Substitutions in a nanobody against a cytochrome c domain-containing protein

The target is a cytochrome c domain-containing protein; the sequence shown may be one domain of it.

Target sequence: MPLHERARAAEYLRTAPVIIALMGHTEDVVDQKFSVMGGSALHSDGTYYWRRDTAEYVETYGTRLPSAFMEHGGRTDWHAPSLTDEEIMDIDDFFMSLRTQG

The site on the target combines three kinds of surface. A strand supplies Tyr49, Trp50 and Arg51, with Tyr48 just before it. Nearby loops add Thr63, Leu65 and Pro66, and helical segments contribute Thr54, Tyr57, Phe69 and a C-terminal stretch running from Asp93 through Phe94 and Phe95 to Leu98. The surface is thus largely aromatic and greasy, with polar groups at its edges.

The binder is a nanobody of 122 residues, numbered sequentially along the chain.

Starting binder sequence: QVQLVESGGGSVQPGGSLRLSCVVSGYTGILLASGWFRQVPGKGLEWVSGISSDTGNAYYADSVKGRFTISQDNAKNTVYLQMNSLKPEDTAMYYCAALIADDGGLIMHMYWGKGTQVTVSS

Co-folded model of the target and the binder:
């Protein structure tokens, strides 16, 4: 991933709304280069979902993201949308139930 | 192309039962979870039930606990919602949802079916 695209994608991943806030930190499982406070917190732009620590993997390693996501982000010029509190709350119960699976 | 196809909706009297099905196909990543949401006109989308694809653990909204049962058949890529003791307030459009991650697991996408109508009336 080109450096400029990597940085823009990482910014998008960090600034999109948080739909599930979690307090634990996560450790880099690749080469232990970072840890992220709330790294398992869930972000979304209304279409896609990702962990907070996803941005650090992208920025640190240039980790490839799915082409559909990259096209999606590029179409919005990497500007994350706002979500309403109602939009966030309606899906929250579904995702919270999934997080107890680990 | 990812497709979610619901079936099993219809009209039933209060106290009746229906079984919804949703076939999930066309994905290349990892199916993490499936579930059901519903929407009543004039209200927002409401989560009903979810099931983890790998553990089979099932979860329910308080309003349906004890009456609805979610299950899955991984060999058929199908998720089911058995709805018993149906009430007029269960009348809604029911949407199947699937959470699918890419091979790297970094980006997840929620996919939705087109919905199936459930109507509970006297």
């Amino acid at each position: 991933m080109p450096l400029h695209e990597r940085a823009r994608a990482a910014e998008y991943l960090r600034t999109a709304p948080v739909i599930i806030a979690l307090m634990g930190h996560t450790e880099d499982v690749v080469d232990q280069k970072f840890s992220v406070m709330g790294g398992s917190a869930l972000h979304s732009d209304g279409t896609y979902y990702w962990r907070r620590d996803t941005a650090e993997y992208v920025e640190t390693y240039g980790t490839r993201l799915p082409s559909a996501f990259m096209e999606h982000g590029g179409r919005t010029d990497w500007h994350a949308p706002s979500l309403t509190d109602e939009e966030i709350m309606d899906i929250d119960d579904f995702f919270m139930s999934l997080r107890t699976q680990g | 192309q990812v497709q979610l196809v619901e079936s099993g909706g219809g009209s039933v009297q209060p106290g009746g039962s229906l079984r919804l099905s949703c076939v999930v196909s066309g994905y290349t990543g990892i199916l993490l979870a499936s579930g059901w949401f519903r929407q009543v006109p004039g209200k927002g989308l409401e989560w009903v039930s979810g099931i983890s694809s790998d553990t089979g653990n099932a979860y329910y909204a308080d309003s349906v606990k004890g009456r609805f049962t979610i299950s899955q058949d991984n060999a058929k890529n199908t998720v089911y919602l058995q709805m018993n003791s149906l009430k007029p307030e269960d009348t809604a459009m029911y949407y199947c949802a699937a959470l699918i991650a890419d091979d790297g697991g970094l980006i997840m996408h929620m996919y939705w079916g087109k919905g199936t109508q459930v109507t509970v009336s006297s």

In the starting model, the third loop (CDR3) does most of the work. Ile107 sits among target Tyr48, Trp50, Leu65, Pro66 and Phe69, while Leu106 and Met108 make hydrogen bonds to target Thr54 and Tyr49. Framework residues Phe37 and Trp47 lean on Phe94, and CDR2 reaches the target's C-terminal end. Structures and outcomes alike are computed: each result is a predicted change in binding, not a measured one. Each trial is compared with the reference, the best design so far.

Trial 1. The substitutions are Gly35 to Pro in CDR1, Thr55 to Val in CDR2 and Met110 to Tyr in CDR3. Together they are expected to hurt binding, and the reference stays. In the reference, Met110 contacts target Tyr49, Phe94 and Phe95, while Gly35 and Thr55 make only marginal contacts. The model no longer places the changed binder with confidence, so no new contacts can be read. The bulkier, stiffer Tyr may fit less well than flexible Met, but the three changes are not separated.

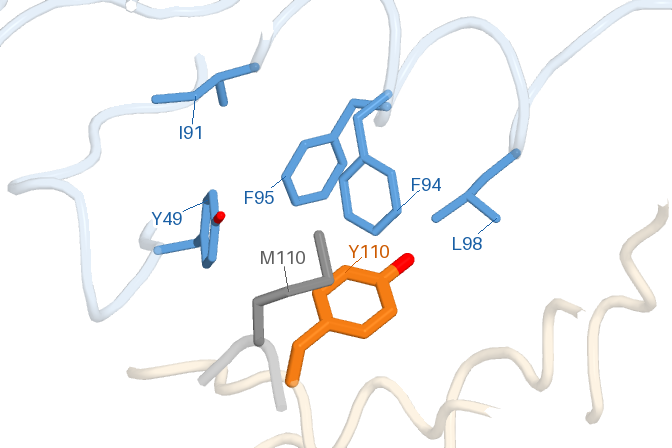
Close-up of Met110 to Tyr, with the old side chain in gray, the new one in orange and target residues, including Tyr49, Phe94 and Phe95, in blue. Dashes in these pictures mark polar contacts in a single prediction; some don't hold up in repeat predictions, and the text doesn't count them.

Trial 2. Ser52 to Gly in CDR2 is combined with Leu106 to Ala in CDR3. The pair is a poorer predicted binder, and the reference is kept. Ser52 hydrogen-bonds to target Gln101, and Leu106 fills space beside Thr54, Thr63 and Leu65 while its backbone bonds to Thr54. The new complex has no reliable placement. Both substitutions remove side-chain atoms, and the loss of greasy bulk at 106 is a plausible contributor, though not an isolated one.

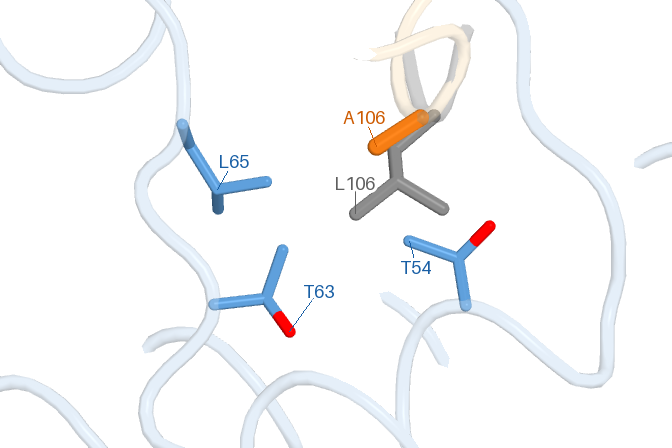
Close-up of Leu106 to Ala, with target Thr54, Thr63 and Leu65.

Trial 3. Ala33 to Gly in CDR1 is tried with Ser53 to Ala in CDR2. No real change in binding is predicted, and the reference is unchanged. Ala33 rests against target Leu98; Gly33 keeps only slight contact with Leu98 and Phe94. Residue 53 has no steady target contact before or after. Binder Leu99 picks up Leu98 in the new model, which may make up for the methyl group lost at 33.

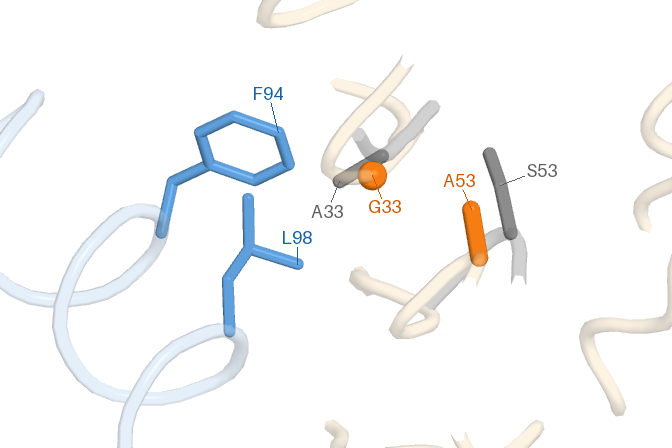
Close-up of Ala33 to Gly and Ser53 to Ala, with target Phe94 and Leu98.

Trial 4. Ser34 in CDR1 becomes Lys. The outcome is predicted to be about level, so the reference carries on as before. Ser34 lies at the fringe of the interface, with a faint contact to target Phe94, and Lys34 does the same. The added length and positive charge seem to find no partner, which would fit a neutral result.

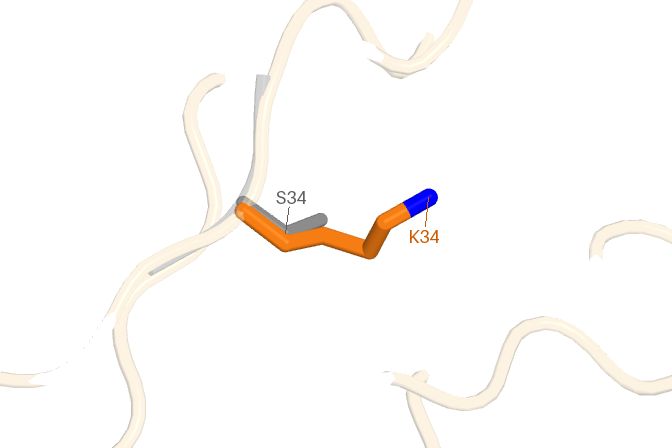
Close-up of Ser34 to Lys, where no target residue is close enough to be drawn.

Trial 5. Ile107 to Leu, in CDR3, is tested alone. It is expected to hurt, and Ile107 stays in the reference. Ile107 touches target Tyr48, Trp50, Leu65, Pro66 and Phe69, more target residues than any other binder side chain in the starting model. With Leu the model loses confidence in the placement. The two residues are equally large and similarly greasy, so the different branching of the side chain may be what matters.

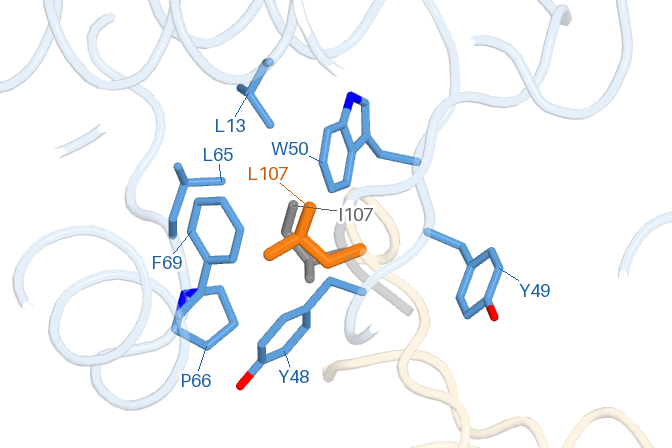
Close-up of Ile107 to Leu, with target residues including Tyr48, Trp50, Leu65, Pro66 and Phe69.

Trial 6. Asp102 to Ser, also in CDR3, removes a negative charge. The two versions are predicted to bind about equally well, and the reference keeps Asp. Both side chains rest against target Pro66, and binder Trp112 gains a contact with target Ile91 in the Ser version. Pro66 is uncharged, so it may place little demand on charge at this position.

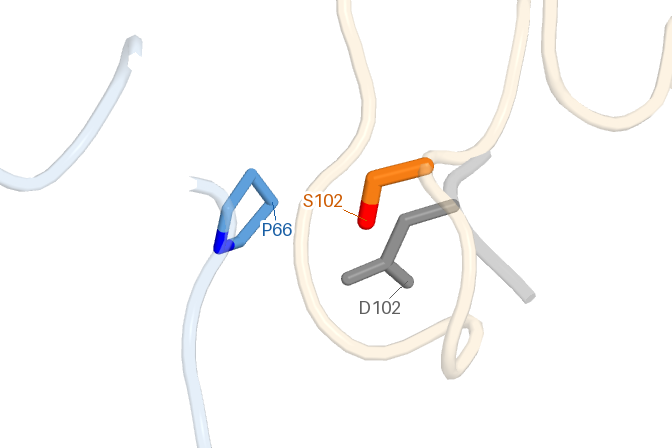
Close-up of Asp102 to Ser, with target Pro66.

Trial 7. Three substitutions come together: Ala33 to Pro in CDR1, and Leu106 to Gly and Ile107 to Leu in CDR3. The result is a much poorer predicted binder, and the reference stands. The starting residues meet Leu98, the Thr54, Thr63 and Leu65 group, and the Tyr48 to Phe69 pocket, respectively. No dependable placement remains. Ile107 to Leu is already unfavorable alone; losing the whole side chain at 106 may add to the damage, but the share due to each change is unknown.

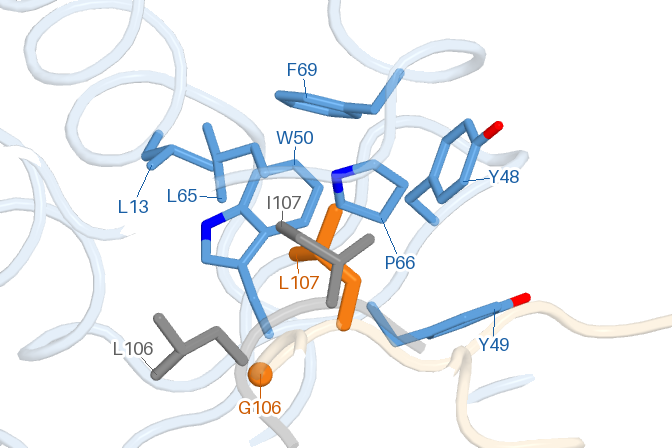
Close-up of Ile107 to Leu and Leu106 to Gly, with target residues including Tyr48, Trp50, Leu65, Pro66 and Phe69.

Trial 8. Ile107 and His109, both in CDR3, each become Phe. This pair is expected to hurt binding badly, and neither change is adopted. Ile107 occupies the greasy pocket described above, and His109 touches target Thr47 and Tyr48. The modelled complex is no longer confidently placed. Phe is larger than Ile and may be too big for the space at 107, but the effect of Phe109 cannot be told apart.

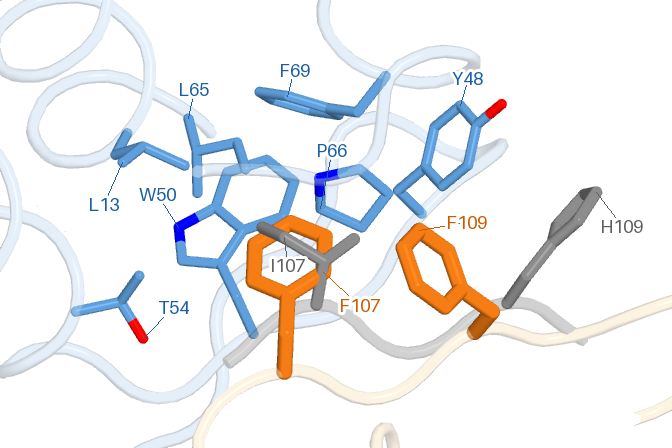
Close-up of Ile107 to Phe and His109 to Phe, with target residues including Tyr48, Trp50, Leu65, Pro66 and Phe69.

Trial 9. Ile107 to Val shortens the same side chain by one carbon. Val is a poorer predicted binder than Ile, and the reference does not change. This time the placement holds, and the contacts with target Tyr48, Trp50, Pro66 and Phe69 survive. The one with Leu65 is lost. The smaller side chain probably fills the pocket less completely.

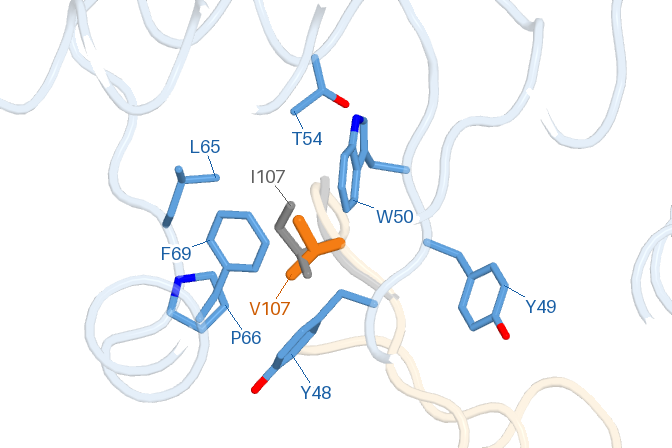
Close-up of Ile107 to Val, with target residues including Tyr48, Trp50, Leu65, Pro66 and Phe69.

Trial 10. Ser52 to Asn in CDR2 accompanies Leu106 to Ser in CDR3. Binding is predicted to weaken, and the reference is retained. Asn52 gives up the hydrogen bond to target Gln101 for glancing contacts with Ser97 and Leu98. Ser106 loses the backbone bond to Thr54 and has only light contacts around it, although binder Leu99 gains Phe94. A small polar residue seems a weak replacement for Leu in this greasy setting, with the caveat that position 52 changes too.

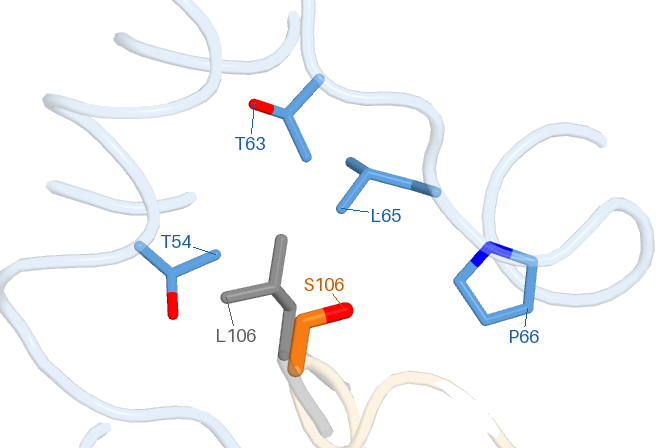
Close-up of Leu106 to Ser, with target Thr54, Thr63, Leu65 and Pro66.

Trial 11. Tyr59 to Ser in CDR2 is paired with Gly105 to Leu in CDR3. The pair is a better predicted binder and becomes the new reference. Tyr59 touches target Ser97 and hydrogen-bonds to Thr100; Ser59 keeps only light contacts there. Residue 105, previously without a steady contact, now makes a backbone hydrogen bond to target Arg51. That new bond may outweigh what is lost at 59, but the two substitutions are not tested apart.

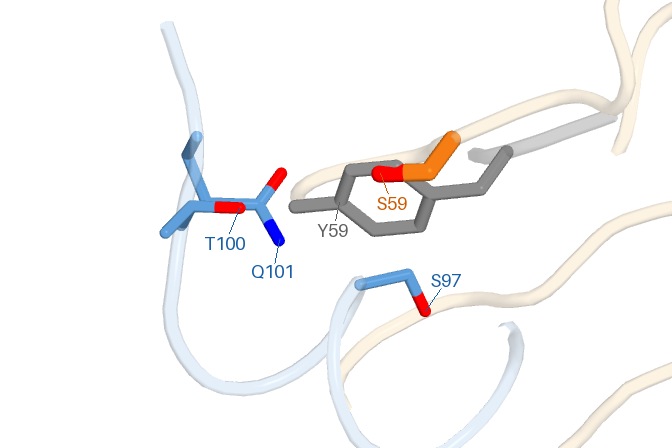
Close-up of Tyr59 to Ser, with target Ser97, Thr100 and Gln101.

Trial 12. Ala33 to Gly in CDR1 joins Asp103 to Glu and His109 to Glu in CDR3. The trio is expected to help, and all three enter the reference. Gly33 touches Leu98 and Phe94 only lightly, while binder Leu99 gains Leu98. Residue 103 has no steady contact either way. Glu109 keeps target Tyr48 but drops Thr47, and binder Asn57 loses Gln101. The contact changes are mixed and do not explain the gain.

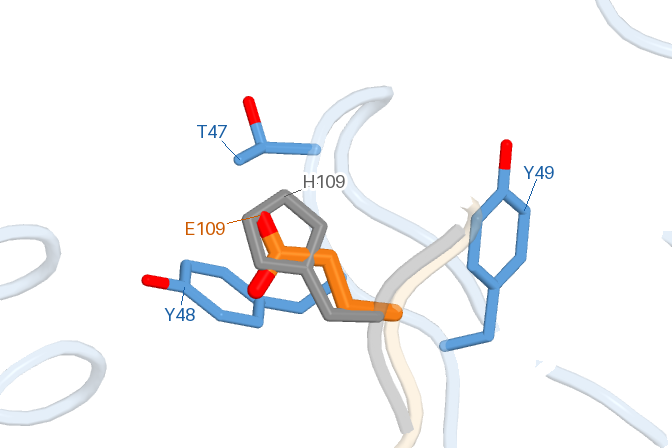
Close-up of His109 to Glu, with target Thr47, Tyr48 and Tyr49.

Trial 13. Gly50 to Tyr and Asn57 to Ser in CDR2 are combined with Leu106 to Ile in CDR3. A large loss of binding is predicted, and the reference is untouched. Gly50 and Asn57 sit lightly against the target's C-terminal end, whereas Leu106 is well buried beside Thr54, Thr63 and Leu65. Confidence in the placement disappears. A bulky Tyr in place of Gly may crowd the interface, but Ile106 could also contribute.

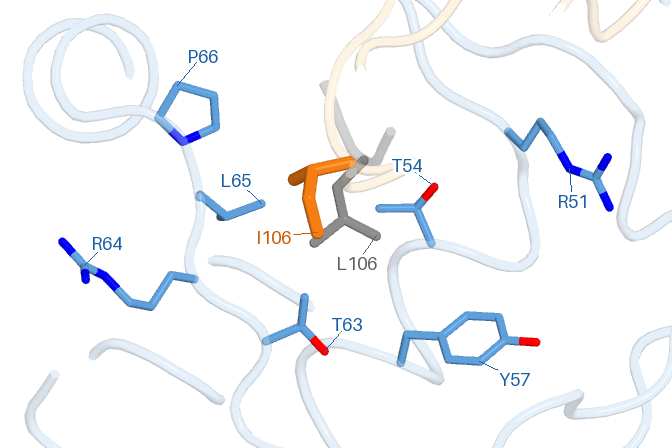
Close-up of Leu106 to Ile, with target residues including Thr54, Tyr57, Thr63 and Leu65.

Trial 14. Thr55 to Ser, in CDR2, trims one methyl group. It is a better predicted binder, and Ser55 joins the reference. Neither residue makes a steady contact with the target, so the contacts offer no reason for the improvement.

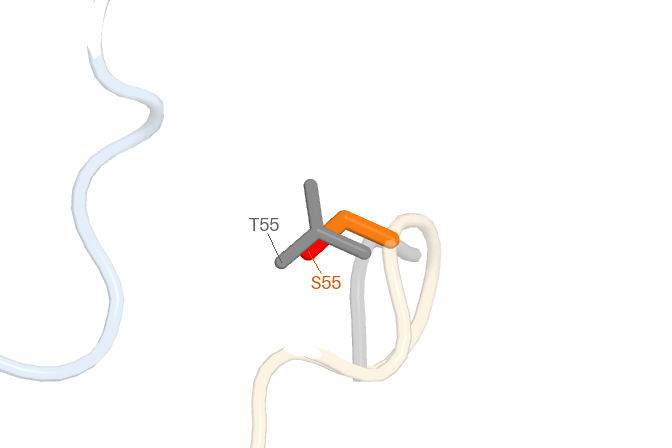
Close-up of Thr55 to Ser, where no target residue is close enough to be drawn.

Trial 15. Ser52 in CDR2 becomes Lys. The substitution is expected to hurt severely, and Ser52 remains. In the current reference Ser52 only grazes target Leu98. Lys52 reaches Leu98 and Thr100 and adds a hydrogen bond to the backbone of Thr100. On contacts alone this looks like a gain, so they do not account for the loss; a cost of placing a charge beside greasy Leu98 is one possibility.

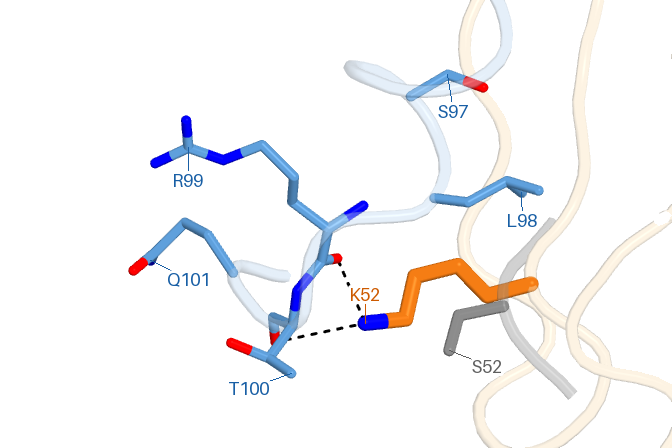
Close-up of Ser52 to Lys, with target residues including Leu98, Thr100 and Gln101.

Trial 16. Ser34 to Asn in CDR1 is tried with Ile107 to Val in CDR3. The pair is a far poorer predicted binder, and the reference holds. Val107 again loses target Leu65. Elsewhere, the Leu105 bond to Arg51 disappears, as do contacts from Leu106 to Tyr57 and from Met110 to Tyr49. The smaller side chain at 107 likely contributes, as it is also unfavorable alone, but the part played by Asn34 is unresolved.

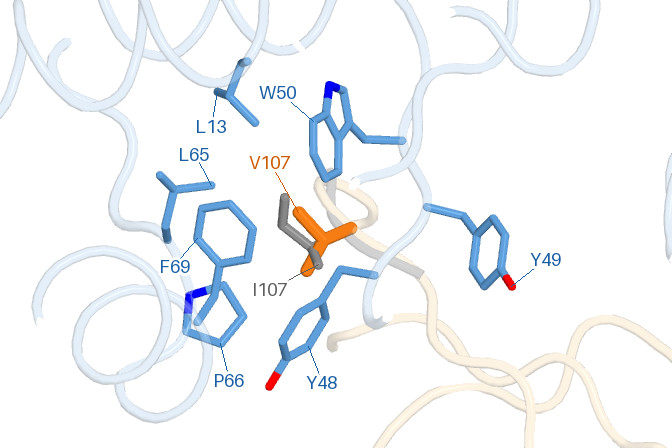
Close-up of Ile107 to Val, with target residues including Tyr48, Trp50, Leu65, Pro66 and Phe69.

Trial 17. Glu109 in CDR3 is returned to His, with everything else in the reference left alone. Binding is predicted to fall sharply, and Glu109 stays. His109 recovers target Thr47 alongside Tyr48, yet the backbone bond from Leu105 to Arg51 is lost. The negative charge of Glu may suit this part of the site, which includes Arg51, although no direct contact between the two is seen.

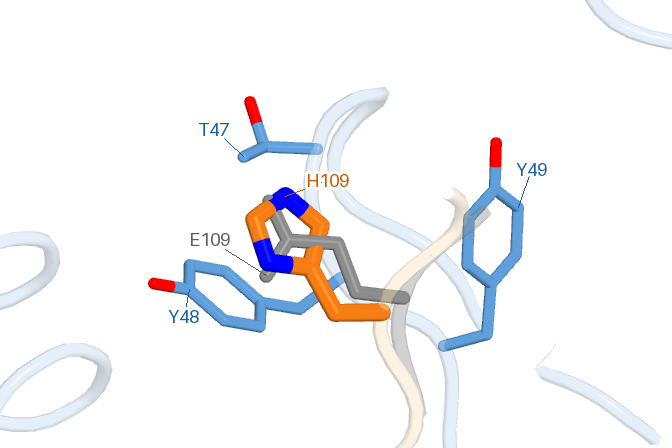
Close-up of Glu109 to His, with target Thr47, Tyr48 and Tyr49.

Trial 18. Leu32 to Ile in CDR1 is combined with Ala98 to Ser at the start of CDR3. The pair is a poorer predicted binder, and neither change is kept. Residue 32 has no steady target contact in either form. Ala98 lightly touches target Phe94, and Ser98 does not. Swapping a small greasy residue for a polar one beside Phe94 may cost a little, but the contacts explain the result only in part.

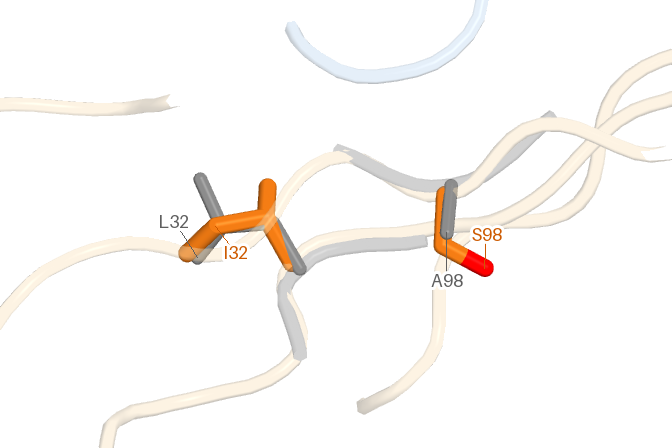
Close-up of Leu32 to Ile and Ala98 to Ser, where no target residue is close enough to be drawn.

The best design overall is the reference set in Trial 14. It differs from the start by Ala33 to Gly, Thr55 to Ser, Tyr59 to Ser, Asp103 to Glu, Gly105 to Leu and His109 to Glu, and it is a far better predicted binder than the start, with a confidently modelled interface.

Final binder sequence: QVQLVESGGGSVQPGGSLRLSCVVSGYTGILLGSGWFRQVPGKGLEWVSGISSDSGNASYADSVKGRFTISQDNAKNTVYLQMNSLKPEDTAMYYCAALIADEGLLIMEMYWGKGTQVTVSS

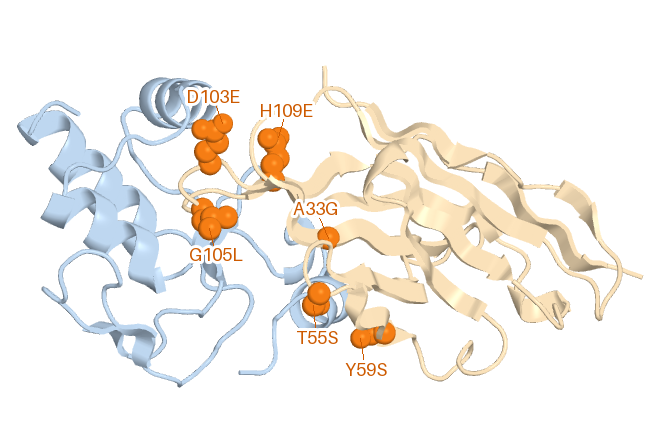
The whole final complex, with the target in pale blue, the binder in pale orange and the side chains that differ from the start as orange spheres.

What this target wants from a binder, as far as these predictions go, is a CDR3 that fits closely against its greasy surface. Position 107 carries the clearest lesson. The predictions favor Ile there, among target Tyr48, Trp50, Leu65, Pro66 and Phe69: Leu and Val are each unfavorable alone, and Phe does badly in company. At 106 they favor Leu, beside Thr54, Tyr57, Thr63 and Leu65. Ala, Gly, Ser and Ile all appear in losing combinations, so the preference is consistent but never isolated. Met110 and Met108 supply further flexible, greasy contact around Tyr49, though only 110 is varied, and only in company.

At the edge of this surface, the predictions favor Glu over His at 109, a choice supported by the direct reversal. Leu105 is worth keeping for its backbone bond to Arg51, with the caution that it arrives together with Ser59. Position 102 tolerates Asp or Ser against Pro66.

Toward the target's C-terminal end, small residues in CDR1 and CDR2 are favored. Gly33 is acceptable, Ser55 is preferred to Thr without a visible reason, and Ser52 should not become Lys, even though Lys gains contacts. Framework Phe37 and Trp47, never varied, cover Phe94 and are sensibly left alone. The changes to avoid are those that reshape or shrink the side chain at 107, and, more tentatively, those that cut back Leu106 or put bulk at Gly50. Added contacts are not a sufficient guide: Lys52 and His109 both gain some and are still predicted to bind much less well.